# Reading a nanobody interface, mutation by mutation

The starting design is a nanobody (VHH) modelled against a transcriptional regulator from Mycobacteriales, possibly just one domain of that protein.

Target sequence: MPGAKESTTLPPPLLVAATETLRHLGPRRFSLTAVAEAAGVSRGTVHNVFGTRDDAIAAALDHLSAAFIETMAVEVNQLDTLAEQVAAAAVLISAHRRRSAAEPRAINQSVLVLLLEHGGDELMRRSVELWTPLVRAAQRRGEVGNTLDAGRAGEWIVRMLFSFELLPPMRVNLDSPRAVRRFVCDHIIAGLTGGHRDQSA

Starting nanobody: QVQLQESGGGLVQPGGSLRLSCAASGFIFEYSALYWVRQAPEKGLEWVSTISGFSDTTYYKDSVKGRFTVSRDNAKNTLYLQMNSLKPEDAAQYYCARLSGFNSPEHYRGQGTQVTVSS

Modelled complex:
Amino acid sequence: MPGAKESTTLPPPLLVAATETLRHLGPRRFSLTAVAEAAGVSRGTVHNVFGTRDDAIAAALDHLSAAFIETMAVEVNQLDTLAEQVAAAAVLISAHRRRSAAEPRAINQSVLVLLLEHGGDELMRRSVELWTPLVRAAQRRGEVGNTLDAGRAGEWIVRMLFSFELLPPMRVNLDSPRAVRRFVCDHIIAGLTGGHRDQSA
Amino acid sequence: QVQLQESGGGLVQPGGSLRLSCAASGFIFEYSALYWVRQAPEKGLEWVSTISGFSDTTYYKDSVKGRFTVSRDNAKNTLYLQMNSLKPEDAAQYYCARLSGFNSPEHYRGQGTQVTVSS
Repeated sequence: MPGAKESTTLPPPLLVAATETLRHLGPRRFSLTAVAEAAGVSRGTVHNVFGTRDDAIAAALDHLSAAFIETMAVEVNQLDTLAEQVAAAAVLISAHRRRSAAEPRAINQSVLVLLLEHGGDELMRRSVELWTPLVRAAQRRGEVGNTLDAGRAGEWIVRMLFSFELLPPMRVNLDSPRAVRRFVCDHIIAGLTGGHRDQSA
Repeated sequence: QVQLQESGGGLVQPGGSLRLSCAASGFIFEYSALYWVRQAPEKGLEWVSTISGFSDTTYYKDSVKGRFTVSRDNAKNTLYLQMNSLKPEDAAQYYCARLSGFNSPEHYRGQGTQVTVSS
């Protein structure tokens, strides 16, 4: 009972209304009036909470970015190997892309596309911060080389994961979790070692 | 599993203060936006305050601004609501809640803690 999921029984906070408004209208058409209408409150109430239109947009982007990172972290932290973690993330992003493409365009924009267009620097920073410790843990487990720069490897992973959202499929069937996992293992994980260099030490 | 447990409610006179706590587990606390809602008898749930994930930006309902302060301690996985200058209209069952969900918001709440304000 305590902590049980309460899907839509709670009143949405103004932050929820701002994120949904941003998703539906995009930044150009976003307005405090639209947020107020979505939330069932006055425009003055929205202004008193967020400040300007740009402040409300920034709040919405920050929340969506944090929610994305949390969703990813929950999914991957329960898995034992880096390969499994990256594969699960890729499958999650590919499923998200598929669902976004199926929805009526006039209603929603893809949250990942929105974040990359309007908050990409922060999303990249938070994503690399999530993956870098996972690479270090994989190094300690012997799954990847211990001379690998974990931060650079984290960035490699993040760049490859976002490609599943941004780039159309060509040879890889993004609708098949098995195909996505195979591609991750055969190419993305293998790519962490890149070209080989002799260690000078 | 997500667990939220409120505490710190009680009986207070008008003008008094209380500090509510919300102990949380089962999710990555510092990434989550957390909020307080309240419900007076025979009324619907009313949003009170929010604190964002990561940035810890705070937001308040107009009627509580300057009197209430939301905060959190990520090391203790605990959300707080400091309530000063309490008024009879603040009397309610107070719930902490978690806002999550990348594609659609998901809300979780605890059992609540009762705040009673009486002269």

Residues are numbered sequentially along each chain, not by an antibody scheme. The nanobody's three binding loops, CDR1, CDR2 and CDR3, lie mostly against target helices, meeting both hydrophobic patches and charged side chains. The end of CDR3 and several framework residues run along the target's N-terminal loop. All structures and outcomes here are computed predictions, and none has been checked by experiment.

Each variant is made from, and compared with, the current lead, initially the starting design.

## 1. L99R

What happens when Leu99 in CDR3 becomes arginine?

The calculation strongly disfavors it. Leu99 rests against the target's Val16 and His63, and with arginine the model cannot place the nanobody reliably. A long, charged side chain probably suits this largely nonpolar spot poorly.

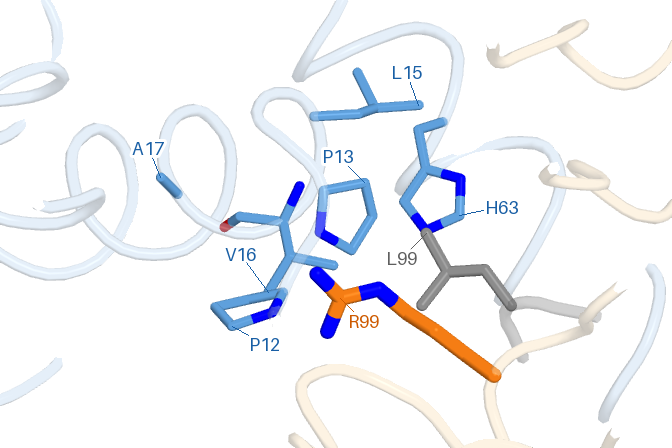
L99R is overlaid on the earlier design's pose, with the old side chain gray, the new one orange and target residues, including Val16 and His63, blue. Here and below, any dashes link polar atoms that lie close in one sampled model; the text follows the consensus of the predictions, so the two can differ.

## 2. I28R

How does arginine fare in place of Ile28 in CDR1?

It is predicted to be harmful. Ile28 makes a hydrophobic contact with target Ala73, while the variant has no dependable pose. Alanine offers a charge nothing to pair with, which may explain the result.

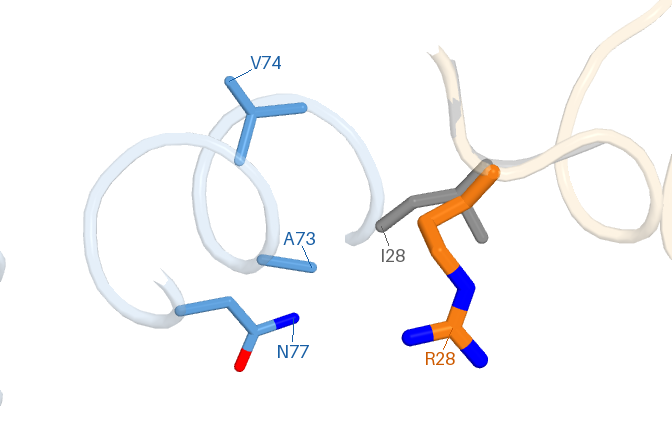
I28R is laid onto the earlier pose beside target Ala73, Val74 and Asn77.

## 3. S55Y/Y108L

What follows from pairing tyrosine at CDR2 position 55 with leucine at CDR3 position 108?

This variant is less likely to bind, by the model. In the current lead, Ser55 hydrogen-bonds to target Asp62, and Tyr108 lies against target Ala4 and Lys5. The new contacts are uncertain, and either mutation could be responsible.

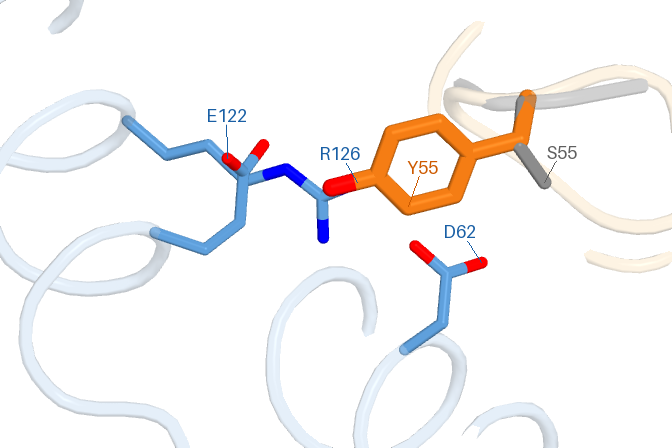
S55Y is superimposed on the earlier pose near target Asp62, Glu122 and Arg126.

## 4. H107Y

What does exchanging CDR3's His107 for tyrosine do?

The exchange is disfavored by the calculation. His107 touches target Leu10, and its backbone hydrogen-bonds to that of target Glu6. A larger ring might disturb this pairing, though the variant yields no trustworthy arrangement in which to check.

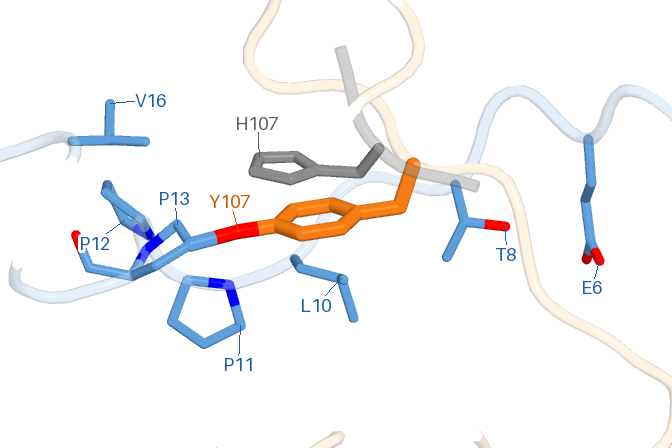
H107Y is shown with target Glu6, Leu10 and Pro13.

## 5. Y59S

How does the design respond when Tyr59 in CDR2 becomes serine?

The model finds it less likely to bind. Tyr59 covers a hydrophobic patch formed by the target's Val49, Phe50 and Ala59. Serine is presumably too small and polar to do the same, and the variant's placement is unresolved.

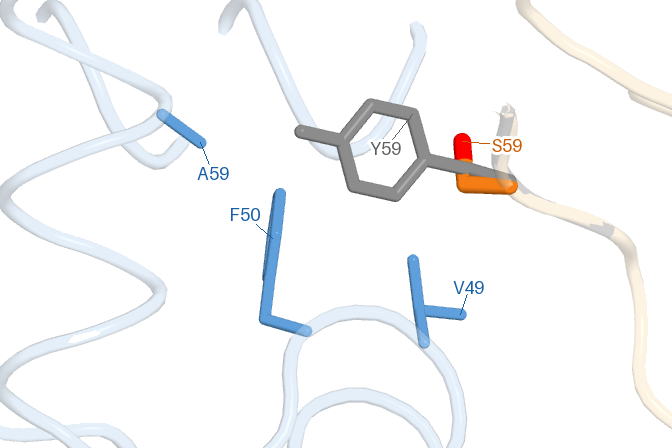
Y59S is laid onto the earlier pose next to target Val49, Phe50 and Ala59.

## 6. S32H

What is the effect of histidine in place of CDR1's Ser32?

It is predicted to be very harmful. Ser32 hydrogen-bonds to target Glu70, and no convincing complex emerges after the mutation. Histidine can also form hydrogen bonds, so its bulk or geometry may be the difficulty.

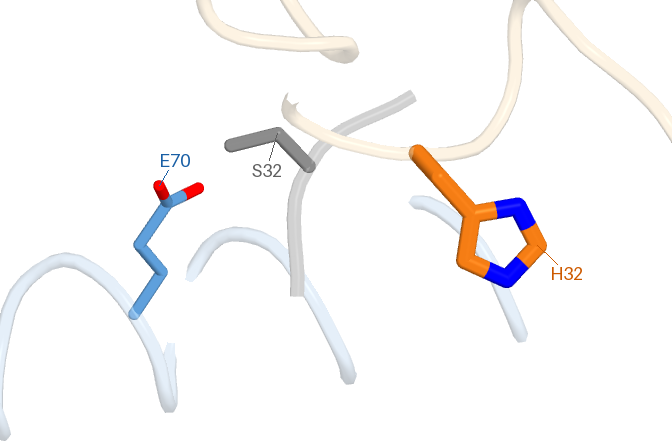
S32H appears beside target Glu70.

## 7. S55V

What if Ser55 in CDR2 changes on its own, to valine?

Predicted binding becomes much less likely. Valine lacks the hydroxyl that serine offers target Asp62, and the model settles on no clear pose. Placing a branched, nonpolar group beside a carboxylate plausibly removes a useful bond without compensation.

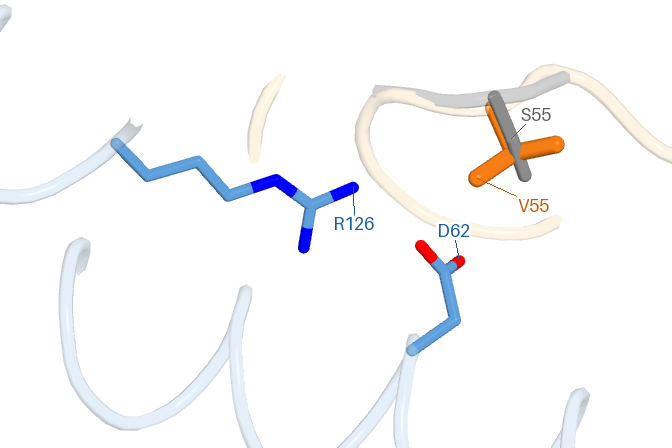
S55V is overlaid on the earlier pose with target Asp62 and Arg126.

## 8. N103E/S104V

How do glutamate and valine fare at neighboring CDR3 positions 103 and 104?

The calculation strongly favors the pair, and this variant becomes the current lead. Asn103 hydrogen-bonds to target His96. Glu103 keeps that bond, also packs against the histidine, and adds a salt bridge to target Arg99. Neither serine nor valine at 104 makes a lasting target contact. The new charge pair is the likeliest explanation, although the two mutations are not tested separately.

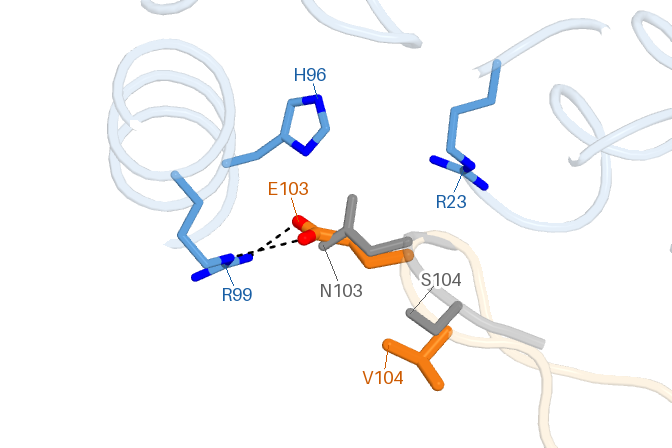
N103E/S104V is shown with target Arg23, His96 and Arg99.

## 9. F54Q/Y59N

What happens when CDR2's Phe54 and Tyr59 become glutamine and asparagine?

Together the mutations are predicted to be very harmful. Phe54 sits against target Ala66, Ile69 and Arg126, and Tyr59 against target Val49, Phe50 and Ala59. The variant cannot be positioned with confidence. Smaller polar amides probably replace this aromatic packing poorly, but each mutation's share is unknown.

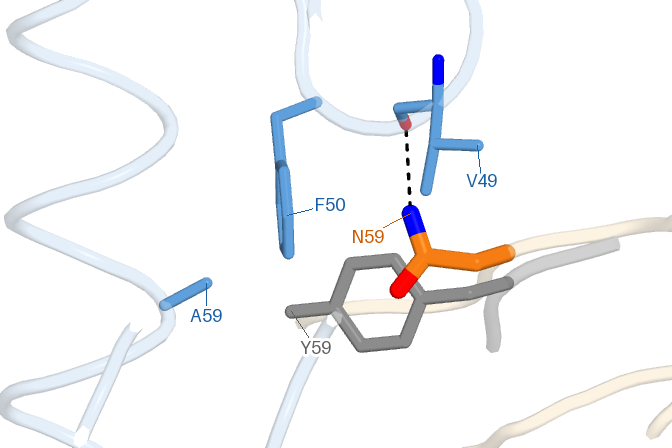
Y59N is drawn with target Val49, Phe50 and Ala59.

## 10. G53A/E103Q

What comes of combining alanine at CDR2 position 53 with glutamine at CDR3 position 103?

The calculation disfavors the combination. Gly53 only grazes the target, whereas Ala53 forms a backbone hydrogen bond to target Asp62, as do binder residues 54 and 55. However, neutral Gln103 loses the salt bridge to target Arg99 and the bond to His96. CDR1 also loses its contacts with target Ala73 and its hydrogen bond to Glu70. The missing charge is a reasonable suspect, but Ala53 may contribute.

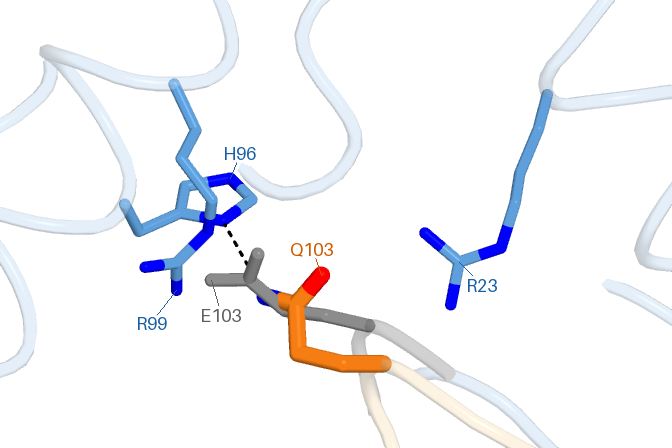
E103Q appears among target Arg23, His96 and Arg99.

## 11. G101S/Y108L

How does CDR3 respond to serine at 101 together with leucine at 108?

By the model, this variant is much less likely to bind. In the current lead, Gly101 just brushes target Ala67 and Tyr108 leans on target Lys5; the variant gives no reliable pose. The loop may need glycine's flexibility, or the ring may matter. Y108L features in two disfavored pairs, but neither isolates it.

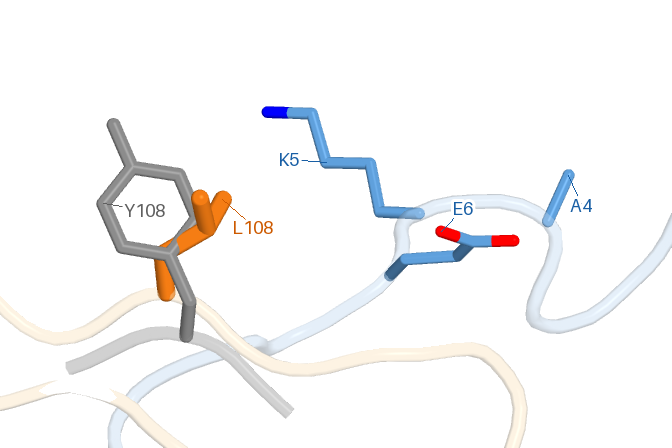
Y108L is shown alongside target Ala4, Lys5 and Glu6.

## 12. S52L

What does leucine do in place of Ser52 in CDR2?

It is predicted to be helpful, and it joins N103E/S104V in the current lead. Ser52 scarcely reaches target Asp62, while Leu52 packs against both that residue and target Leu15. The larger hydrophobic side chain seems to fill space that serine leaves empty.

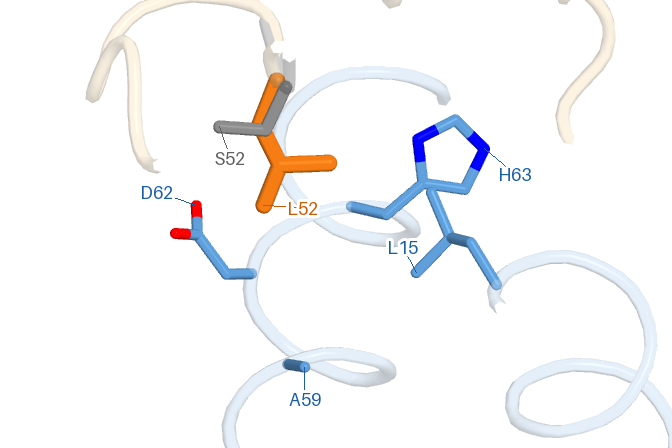
S52L is drawn with target Leu15, Ala59, Asp62 and His63.

## 13. F54I/S55L

What if CDR2 carries isoleucine at 54 and leucine at 55?

The variant is strongly disfavored by the calculation. Ile54 retains the phenylalanine's contact with target Arg126 but loses Ala66 and Ile69. Leu55 touches target Asp62 without serine's hydrogen bond. Despite some new contacts elsewhere, binder Ser32 also loses its bond to target Glu70. Both mutations remove interactions, so both may contribute.

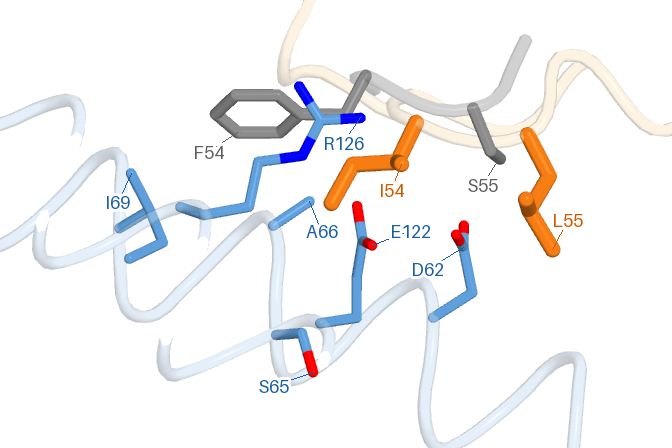
F54I/S55L appears with target Asp62, Ala66, Ile69 and Arg126.

## 14. E103N/H107Y

What results from returning CDR3 position 103 to asparagine while placing tyrosine at 107?

The model predicts harm. Asn103 only skims target His96 and Arg99, without glutamate's hydrogen bond or salt bridge. Tyr107 keeps contact with target Leu10 and Pro13 and adds Pro12, but loses the backbone pairing with Glu6. Since H107Y is also disfavored alone, the decline cannot be assigned to position 103 only.

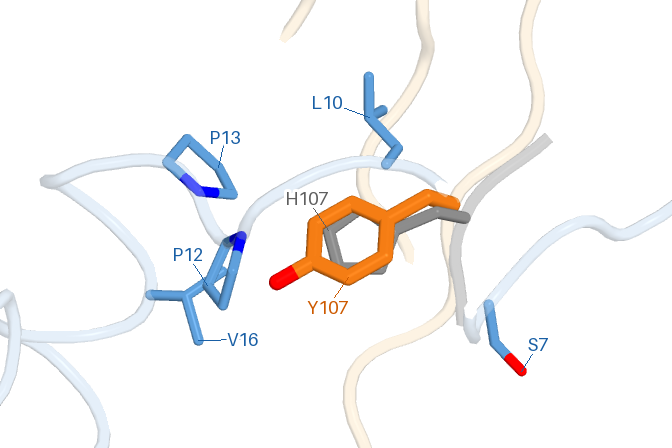
H107Y is shown near target Leu10, Pro12 and Pro13.

## 15. Y35F/L99D

How do phenylalanine at CDR1 position 35 and aspartate at CDR3 position 99 fare together?

They make binding far less likely, by the model. Phe35 meets target Pro13 as tyrosine does. Asp99 still touches target Val16 but loses His63, and other contacts shift, with binder Ser32 releasing target Glu70. Taken with L99R, this suggests that position 99 tolerates neither charge, though Y35F could play a part.

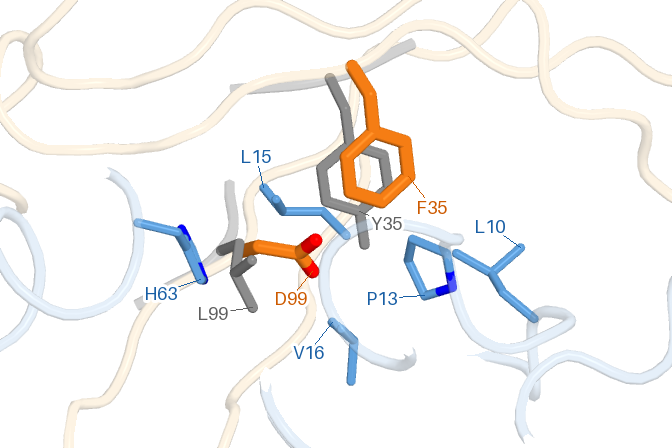
Y35F/L99D is drawn with target Pro13, Val16 and His63.

## 16. L52R

What happens when Leu52 in CDR2 becomes arginine?

The calculation weighs heavily against it. Leucine fits against target Leu15 and Asp62, whereas arginine leaves the pose undetermined. Although that aspartate could offer a salt bridge, arginine may be too long or too polar for the space.

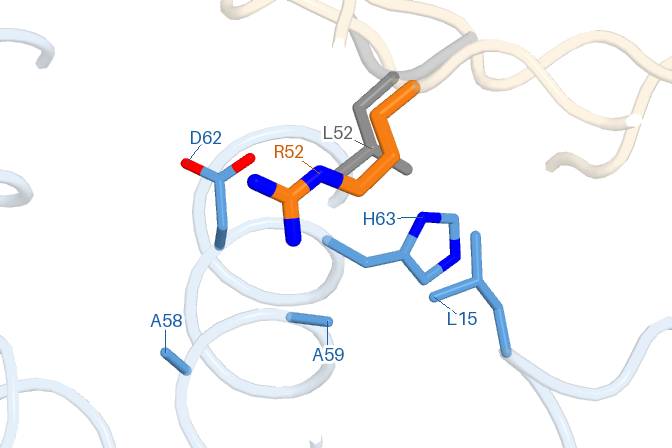
L52R appears beside target Leu15, Ala59 and Asp62.

## 17. Y59W

How does tryptophan compare with tyrosine at CDR2 position 59?

It is predicted to be harmful. Trp59 keeps the contacts with target Val49, Phe50 and Ala59, reaches Leu15 and hydrogen-bonds to the Val49 backbone. Elsewhere, binder Tyr31 loses touch with target Ala73. These contacts do not readily explain the outcome, a reminder that added interactions need not improve a design.

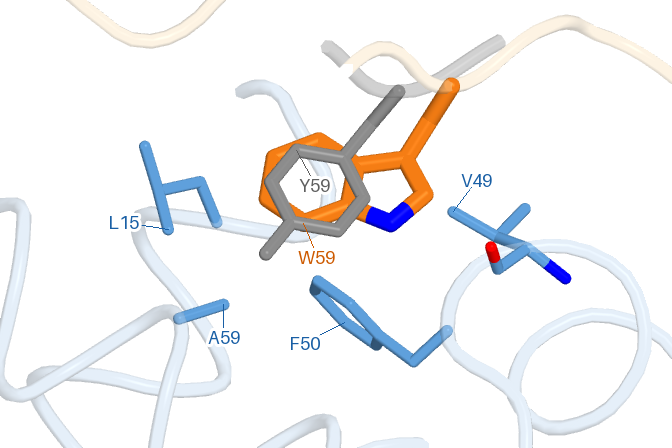
Y59W is shown with target Leu15, Val49, Phe50 and Ala59.

## The resulting design

The best design overall carries S52L/N103E/S104V, and the calculation strongly favors it over the start, with a confidently modelled interface.

Final nanobody: QVQLQESGGGLVQPGGSLRLSCAASGFIFEYSALYWVRQAPEKGLEWVSTILGFSDTTYYKDSVKGRFTVSRDNAKNTLYLQMNSLKPEDAAQYYCARLSGFEVPEHYRGQGTQVTVSS

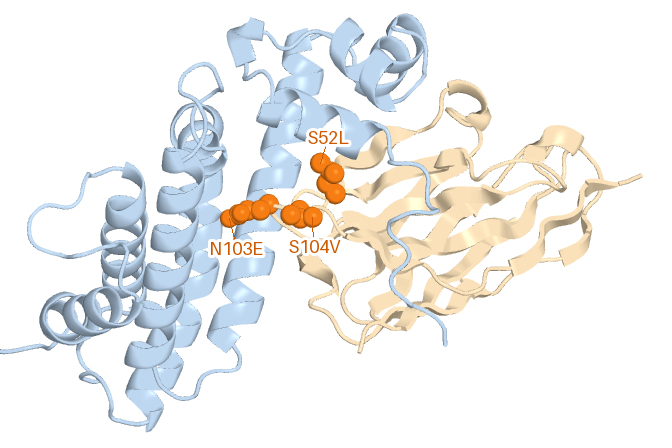
The whole final complex shows the target in pale blue, the binder in pale orange and the S52L/N103E/S104V side chains as orange spheres.

## What this target wants from a binder

The predictions favor hydrophobic side chains of matched size against the target's helices. On the binder, that means isoleucine at 28, leucine at 52 and 99, tyrosine at 59 and probably phenylalanine at 54. Binder Phe102 also packs extensively, and binder Arg98 pairs with target Glu70, though no variant tests either.

Among polar contacts, the model prefers small hydrogen-bonding serines at binder positions 32 and 55, facing target Glu70 and Asp62 respectively. It also favors binder His107, whose backbone pairs with target Glu6. Glutamate appears best at 103, beside target His96 and Arg99, although that evidence comes entirely from paired mutations.

The predictions argue against arginine at binder positions 28, 52 and 99, bulkier replacements for Ser32 and Ser55, and either shrinking or enlarging Tyr59. Removing the negative charge at 103 or introducing one at 99 is probably also best avoided.